# Designing a minibinder for an HPr-rel-A system PqqD family peptide chaperone

The target is an HPr-rel-A system PqqD family peptide chaperone from Oxalobacteraceae.

Target sequence: MSKPMIWHIISPLSLHMRVWGNEAVAYDALSGNTHLLSLAAAQVLAKIREAPAHAASLAQVLTDLAPGESIDESHAKLEAILAELAGIFLITPAAP

Starting binder: MSSEEEIIELIEEVKELNKEIKENAKSEDYDVEKEIELGHKVARALKRILELSDSDKVSDELIYKVEKLLEENAKNFSIISV

Predicted complex (target, then binder):
Amino acid sequence: MSKPMIWHIISPLSLHMRVWGNEAVAYDALSGNTHLLSLAAAQVLAKIREAPAHAASLAQVLTDLAPGESIDESHAKLEAILAELAGIFLITPAAP
Amino acid sequence: MSSEEEIIELIEEVKELNKEIKENAKSEDYDVEKEIELGHKVARALKRILELSDSDKVSDELIYKVEKLLEENAKNFSIISV
């Protein structure tokens, strides 16, 4: 296993989230940017917002959303989601 | 309604929504919940425009307008579909 990373919200006080059915918005008040998110990405972001989180607990969020997926499928989807959320500057990894 | 007609209506909707966003941002009664609601409507409209623009029935003139609209909005809006 590679070094575990803990994912954090970059600016917790500026992040606003709202869910509408199968999609959500993340609004970043510092940048003024609005991001339309899939439900999966929104649930991962919400979990990190509750508390900084390791990939293992975040993969469980995806498993709960799609119980028929394999653990490998959930981890691949999580990697894509984390990359996208980091790429729009909402989350950042840190060493424990 | 045709894909082109829907795209034209959505372009106008995005422009009107962005005007409302600017008006809210300047208001003494700035409302972040209004910001989030209006931003959601813009992002959904942009997503629909993208979906419709994949049709081979959309003229080059309209595609150019779509590209310009997307460029203008990309600094403040993104769509994460994973």

All structures and outcomes here come from computer predictions, and none is measured in the laboratory.

## Step 1: Asn76Tyr and Ser78Glu

How do Asn76Tyr and Ser78Glu affect the starting binder, our first reference?

Prediction: They greatly impair binding. In the reference, binder loop residue Asn76 and strand residue Ser78 pair backbones with target Thr34, and Ser78 also hydrogen-bonds to target His35 and Leu36. The variant cannot be placed reliably, and either change could be responsible.

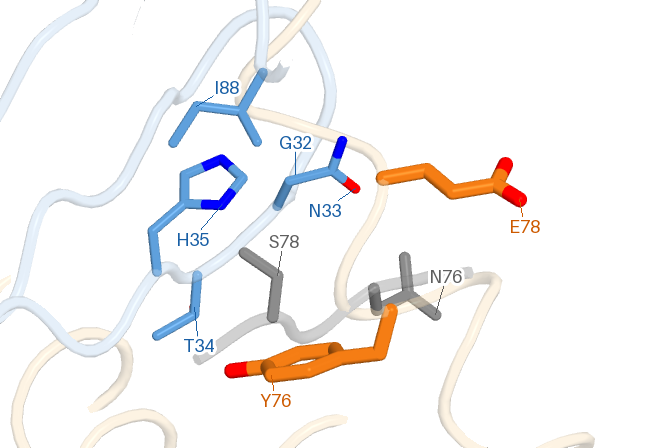
Asn76Tyr and Ser78Glu overlaid on the reference pose near target Thr34 and His35, with old side chains gray, new ones orange and target residues blue. Throughout, dashed lines are the polar contacts of just the one model drawn; the text goes by what most predictions agree on, which may be fewer bonds.

## Step 2: Asn76Ala and Val82Met

What happens with Asn76Ala and, at the binder's tip, Val82Met?

Prediction: Binding is expected to suffer badly. Binder Val82 normally rests against target Ala80 and Ile81 and hydrogen-bonds to Ser38 through its backbone. Methionine may fit poorly there, but without a dependable pose its effect cannot be separated from alanine's.

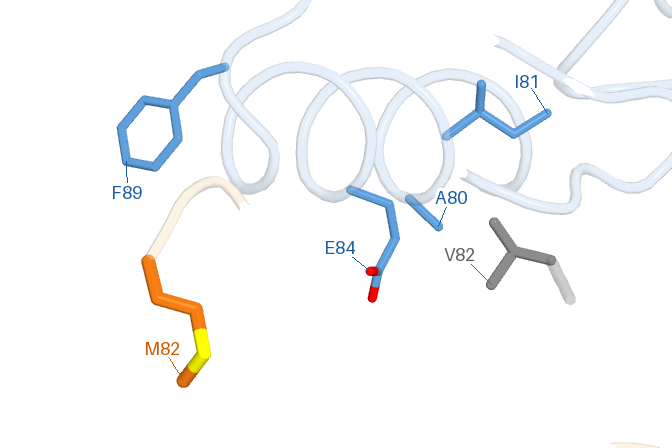
Val82Met overlaid on the reference pose near target Ala80, Ile81 and Glu84.

## Step 3: Ala43Val and Arg44Gln

What do Ala43Val and Arg44Gln do on the binder's second helix?

Prediction: They leave binding about the same. Valine touches target Leu36 as alanine does, while glutamine replaces arginine's salt bridge to target Glu23 with a hydrogen bond. The charge appears dispensable in this combination. The reference stays.

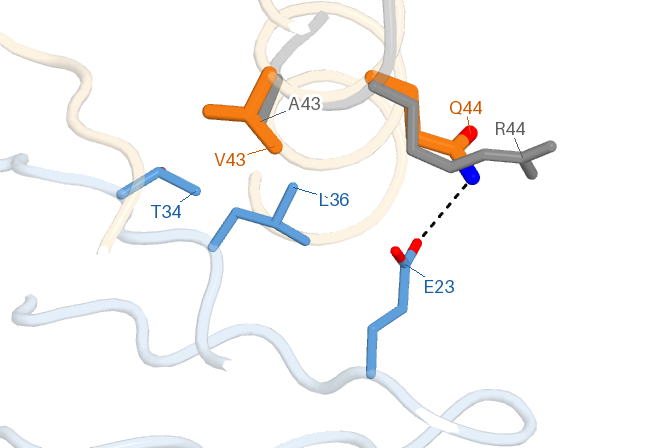
Ala43Val and Arg44Gln beside target Glu23, Thr34 and Leu36.

## Step 4: Val32Ser and His40Ala

How does the same helix respond to Val32Ser and His40Ala?

Prediction: The pair sharply impairs binding. Serine loses valine's packing against target His16 and Tyr27. Alanine still touches target Trp20 and Val25 but lacks histidine's hydrogen bond to Glu23, and binder Ala43 loses target Leu36. The smaller side chains probably leave this surface poorly covered.

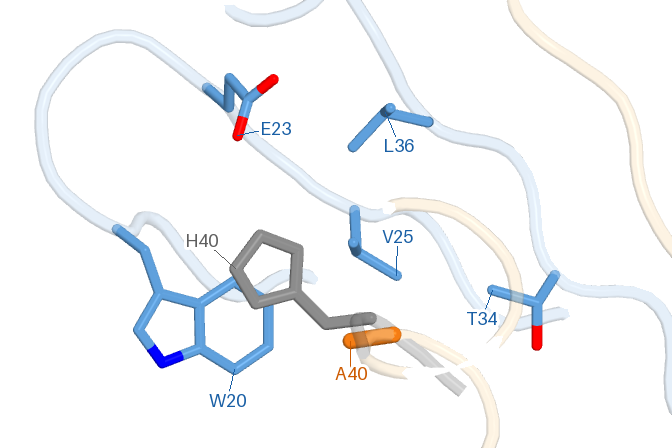
His40Ala near target Trp20, Glu23 and Val25.

## Step 5: Ala43Leu and Lys75Pro

What follows from Ala43Leu with the loop change Lys75Pro?

Prediction: Together they improve binding and are carried forward. Alanine reaches only target Leu36, whereas leucine also covers Thr34 and His35. Binder residue 75 just grazes target Asn33 either way, and binder Ile80 loses a backbone bond to target Ser38. Wider packing is a plausible cause, though proline may also help by stiffening the loop.

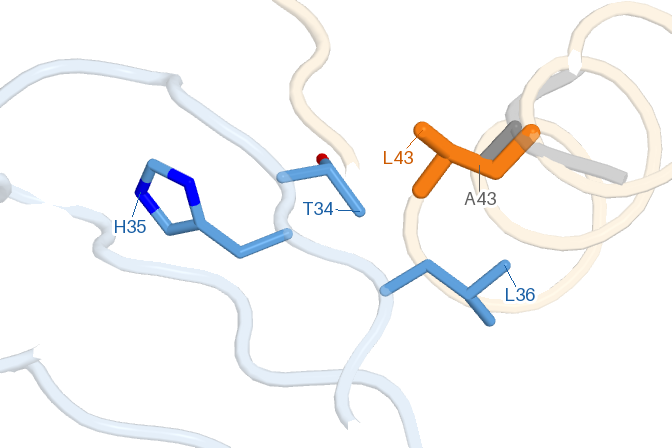
Ala43Leu against target Thr34, His35 and Leu36.

## Step 6: Ile36Gln and Phe77Ile

How does the binder fare with Ile36Gln in the helix and Phe77Ile in the strand?

Prediction: Binding is greatly impaired, and no reliable pose emerges. In the reference, binder Ile36 lies against target His16, Arg18 and Tyr27, and Phe77 against Thr34. Adding polarity at one site or removing the ring at the other could weaken this packing.

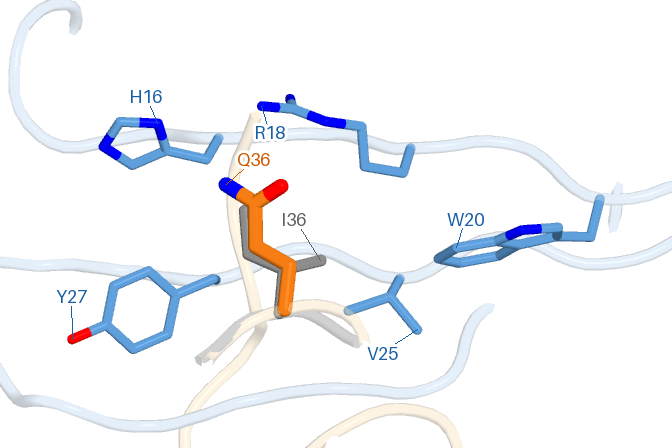
Ile36Gln overlaid on the reference pose near target His16, Arg18 and Tyr27.

## Step 7: Glu33Asp and Ile80Val

What comes of shortening two binder side chains through Glu33Asp and Ile80Val?

Prediction: Binding improves, making this the reference. Aspartate gives up the salt bridge to target Arg18, but binder Glu37 takes it over, and binder Ile36 gains target Trp20 and Val25. In the tail, valine keeps target Leu36, Leu37 and Glu84 while losing Ile88. The gain may reflect the helix settling differently.

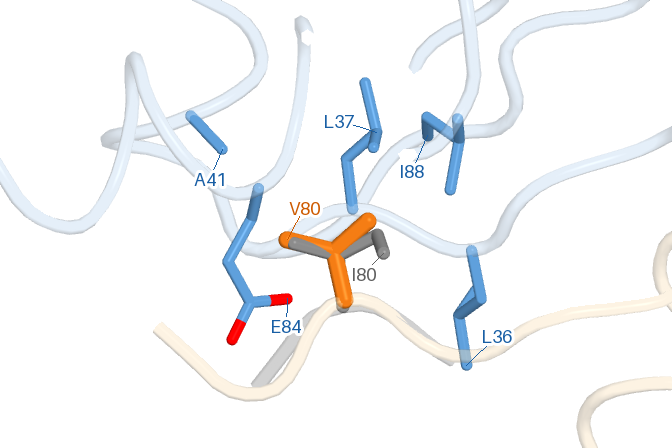
Ile80Val near target Leu37, Glu84 and Ile88.

## Step 8: Asp33Asn and Ser78Leu

What is the effect of Asp33Asn and Ser78Leu?

Prediction: They impair binding. Binder residue 33 remains barely in reach of target Arg18. Leucine preserves the strand's backbone pairing but trades serine's hydrogen bond to target His35 for packing, and binder Ser81 loses its bond to target Glu84. These polar contacts may be worth more than added bulk.

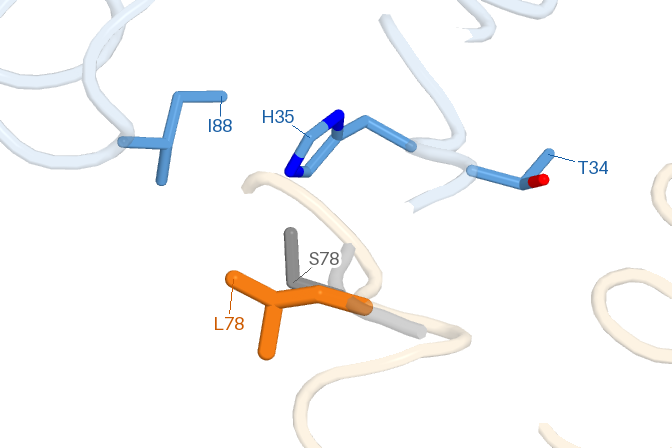
Ser78Leu beside target Thr34 and His35.

## Step 9: Glu35Ala and Ser78Glu

Where do Glu35Ala and Ser78Glu lead?

Prediction: Binding is heavily impaired. Alanine nearly loses glutamate's contact with target Tyr27, and binder Glu78 keeps its backbone bonds but not the bond to target His35. The Ser81 bond to target Glu84 also goes. Every replacement of Ser78 so far accompanies a decline, suggesting a preference for serine, although none is tested alone.

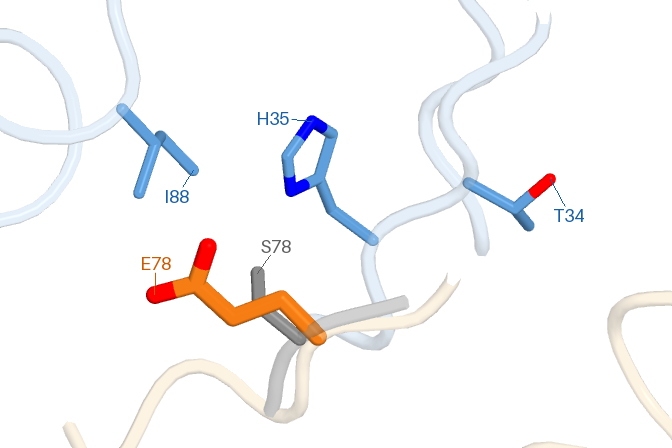
Ser78Glu near target Thr34, His35 and Ile88.

## Step 10: Asp33Ser and Glu35Ile

How do Asp33Ser and Glu35Ile compare with the reference?

Prediction: Binding is essentially unchanged, and neither is kept. Serine turns a marginal contact with target Arg18 into a hydrogen bond, and isoleucine leans on target Tyr27 as glutamate does. Binder position 35 seems to need reach more than charge.

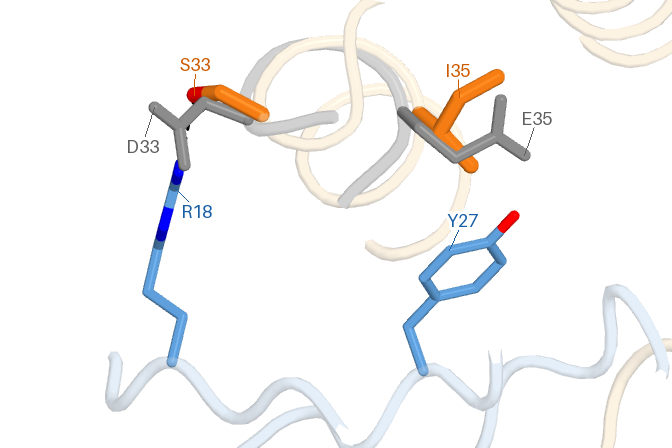
Asp33Ser and Glu35Ile beside target Arg18 and Tyr27.

## Step 11: Val32Leu and Asn76Lys

What results from Val32Leu and Asn76Lys?

Prediction: The pair improves binding and becomes the reference. Leucine keeps valine's partners, target His16 and Tyr27. Lysine retains the backbone pairing with target Thr34 and adds a hydrogen bond to the backbone of Gly32. That bond or fuller packing by leucine may outweigh binder Ile36 losing target His16, Trp20 and Val25.

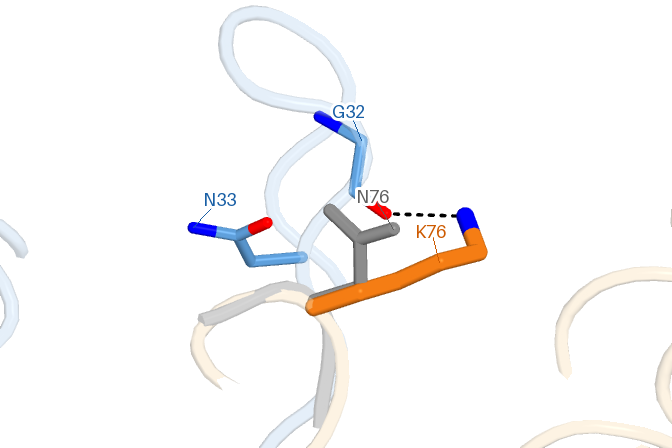
Asn76Lys near target Gly32 and Asn33.

## Step 12: Ile36Tyr and Ile79Val

What do Ile36Tyr and Ile79Val do to the complex?

Prediction: They severely impair binding. Yet binder residue 36 still meets target Arg18 and Tyr27, and strand residue 79 still meets target Leu36, now joined by binder Lys47. The contacts do not explain the drop.

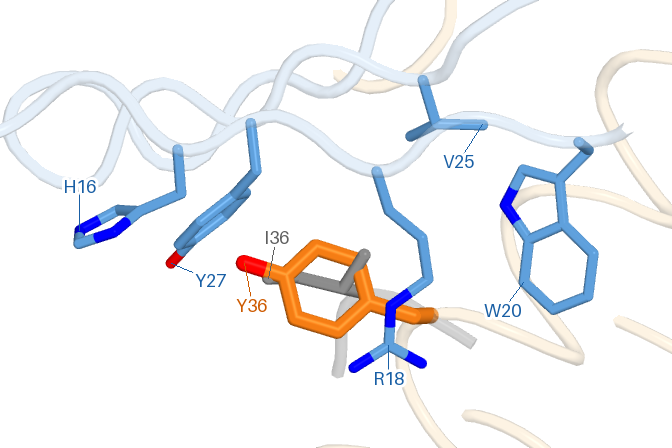
Ile36Tyr near target Arg18, Trp20 and Tyr27.

## Step 13: Phe77Thr and Ile79Val

How does the binder's strand respond to Phe77Thr and Ile79Val?

Prediction: Binding weakens greatly, and the pose becomes uncertain. The original side chains cover target Thr34 and Leu36, respectively. Both replacements are smaller, so the strand may lose needed hydrophobic support.

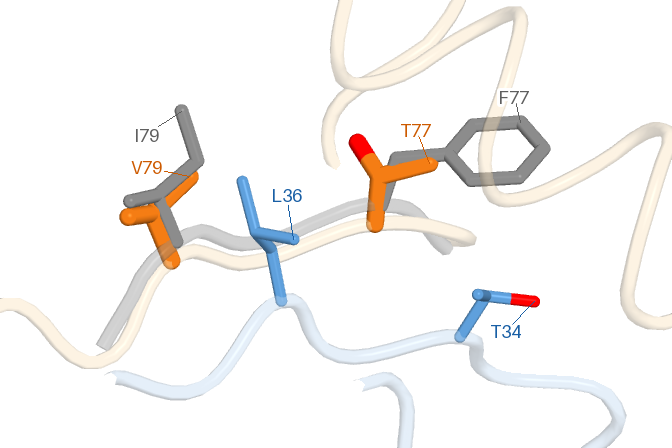
Phe77Thr and Ile79Val near target Thr34 and Leu36.

## Step 14: Asp33Glu and Gly39Leu

What happens when the helix carries Asp33Glu and Gly39Leu?

Prediction: Binding is strongly impaired. Glutamate regains the salt bridge to target Arg18, and leucine presses on target Tyr27 and Thr34, where glycine only brushes Thr34. However, binder Glu35 switches from packing to hydrogen bonding with Tyr27, and binder Lys76 and Ser81 lose their bonds to target Gly32 and Glu84. Leucine may crowd the interface.

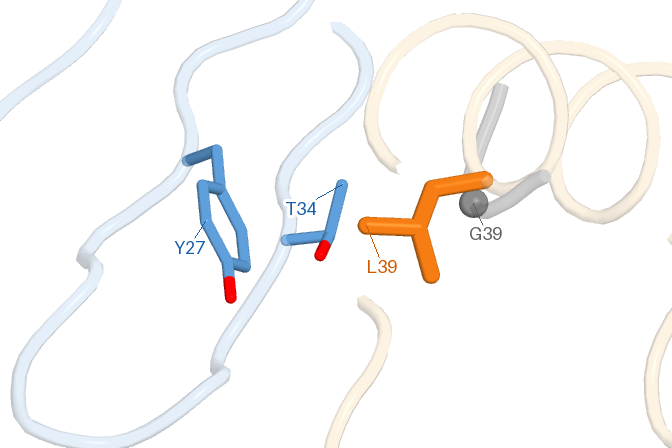
Gly39Leu beside target Tyr27 and Thr34.

## Step 15: Asp33Glu and Phe77Ile

And what of Asp33Glu paired with Phe77Ile?

Prediction: A large loss of binding is expected. The salt bridge to target Arg18 returns, but isoleucine scarcely reaches target Thr34, and the bonds from binder Lys76 and Ser81 to target Gly32 and Glu84 disappear. Since Glu33 is tolerated in earlier references, the missing ring is the likelier cause.

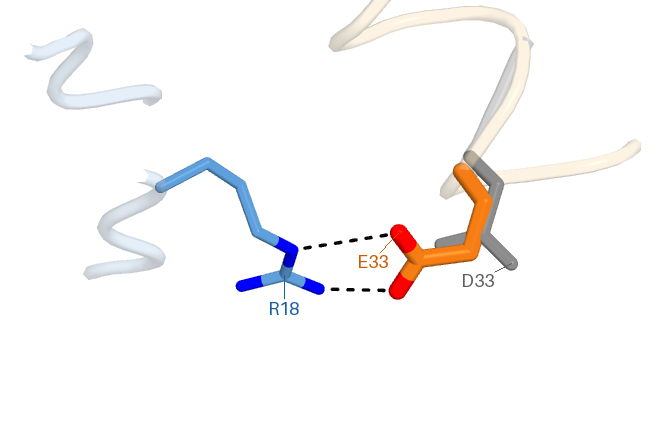
Asp33Glu beside target Arg18.

## Step 16: Lys19Val and Lys26Glu

What do Lys19Val and Lys26Glu contribute from the binder's first helix?

Prediction: Binding stays about level, so the reference stands. Neither position contacts the target consistently before or after, which probably explains the indifference. Binder Lys47 gains a contact with target Leu36 without evident benefit.

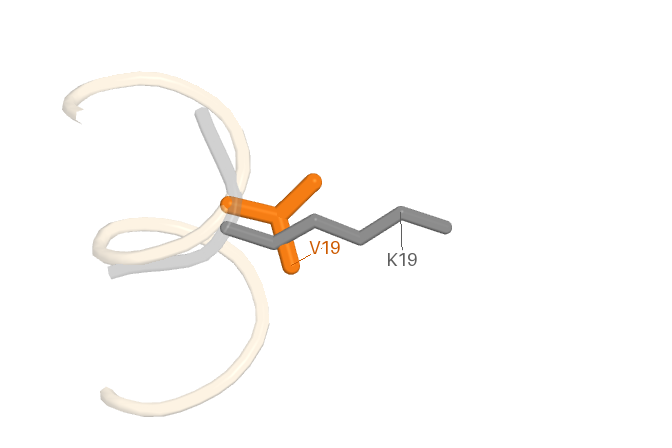
Lys19Val, with no target residue close enough to be drawn.

## Step 17: Lys19Val and Phe77Tyr

How does Lys19Val fare alongside Phe77Tyr?

Prediction: Binding is much the same, and neither change is kept. Binder residue 19 stays clear of the target, while tyrosine covers target Thr34 as phenylalanine does. Set against isoleucine and threonine, this suggests that an aromatic ring matters here.

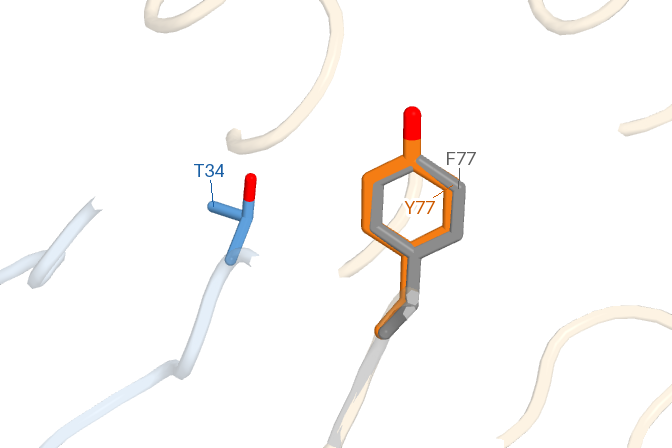
Phe77Tyr against target Thr34.

## The resulting design

The best design comes from step 11 and carries Val32Leu, Glu33Asp, Ala43Leu, Lys75Pro, Asn76Lys and Ile80Val. It has a confidently modelled interface and is predicted to bind far better than the start.

Final binder: MSSEEEIIELIEEVKELNKEIKENAKSEDYDLDKEIELGHKVLRALKRILELSDSDKVSDELIYKVEKLLEENAPKFSIVSV

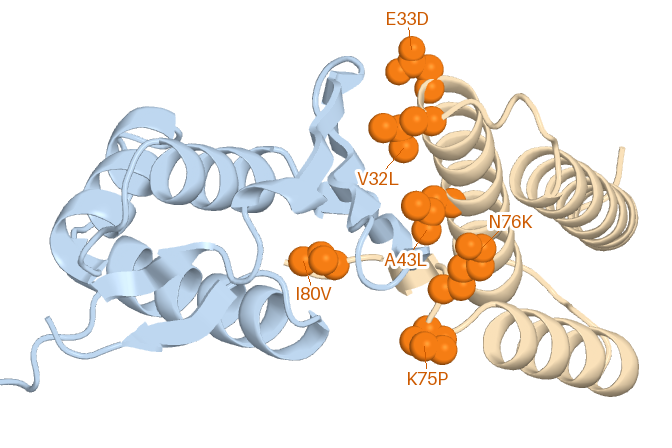
The final complex, target pale blue and binder pale orange, with side chains that differ from the start as orange spheres.

## What does this target want from a binder?

The predictions favor a helix lying across the target's sheet, with a short strand pairing along target Thr34 to Leu36. Because the changes come in pairs, individual preferences remain inferences.

On the binder's helix, they favor hydrophobic Leu32 and Ile36 over target Tyr27, supported by a residue 35 long enough to reach it. His40 covers target Trp20 and Val25, and Leu43 spans Thr34 to Leu36. His40, Arg44 and Lys47 supply polar partners for target Glu23.

Around the binder's strand, they favor Lys76 reaching target Gly32, an aromatic residue 77 over Thr34, small polar Ser78 bonding to His35, and Ile79 against Leu36. In the tail, compact Val80 and Val82 pack near the target's helix, and Ser81 bonds to target Glu84.

The predictions argue against shrinking binder positions 32 and 40 together, or 77 and 79, and against enlarging Gly39 or Ser78. Glutamine and tyrosine at binder position 36 both accompany large losses, and a salt bridge from position 33 does not appear to compensate for disrupted contacts elsewhere.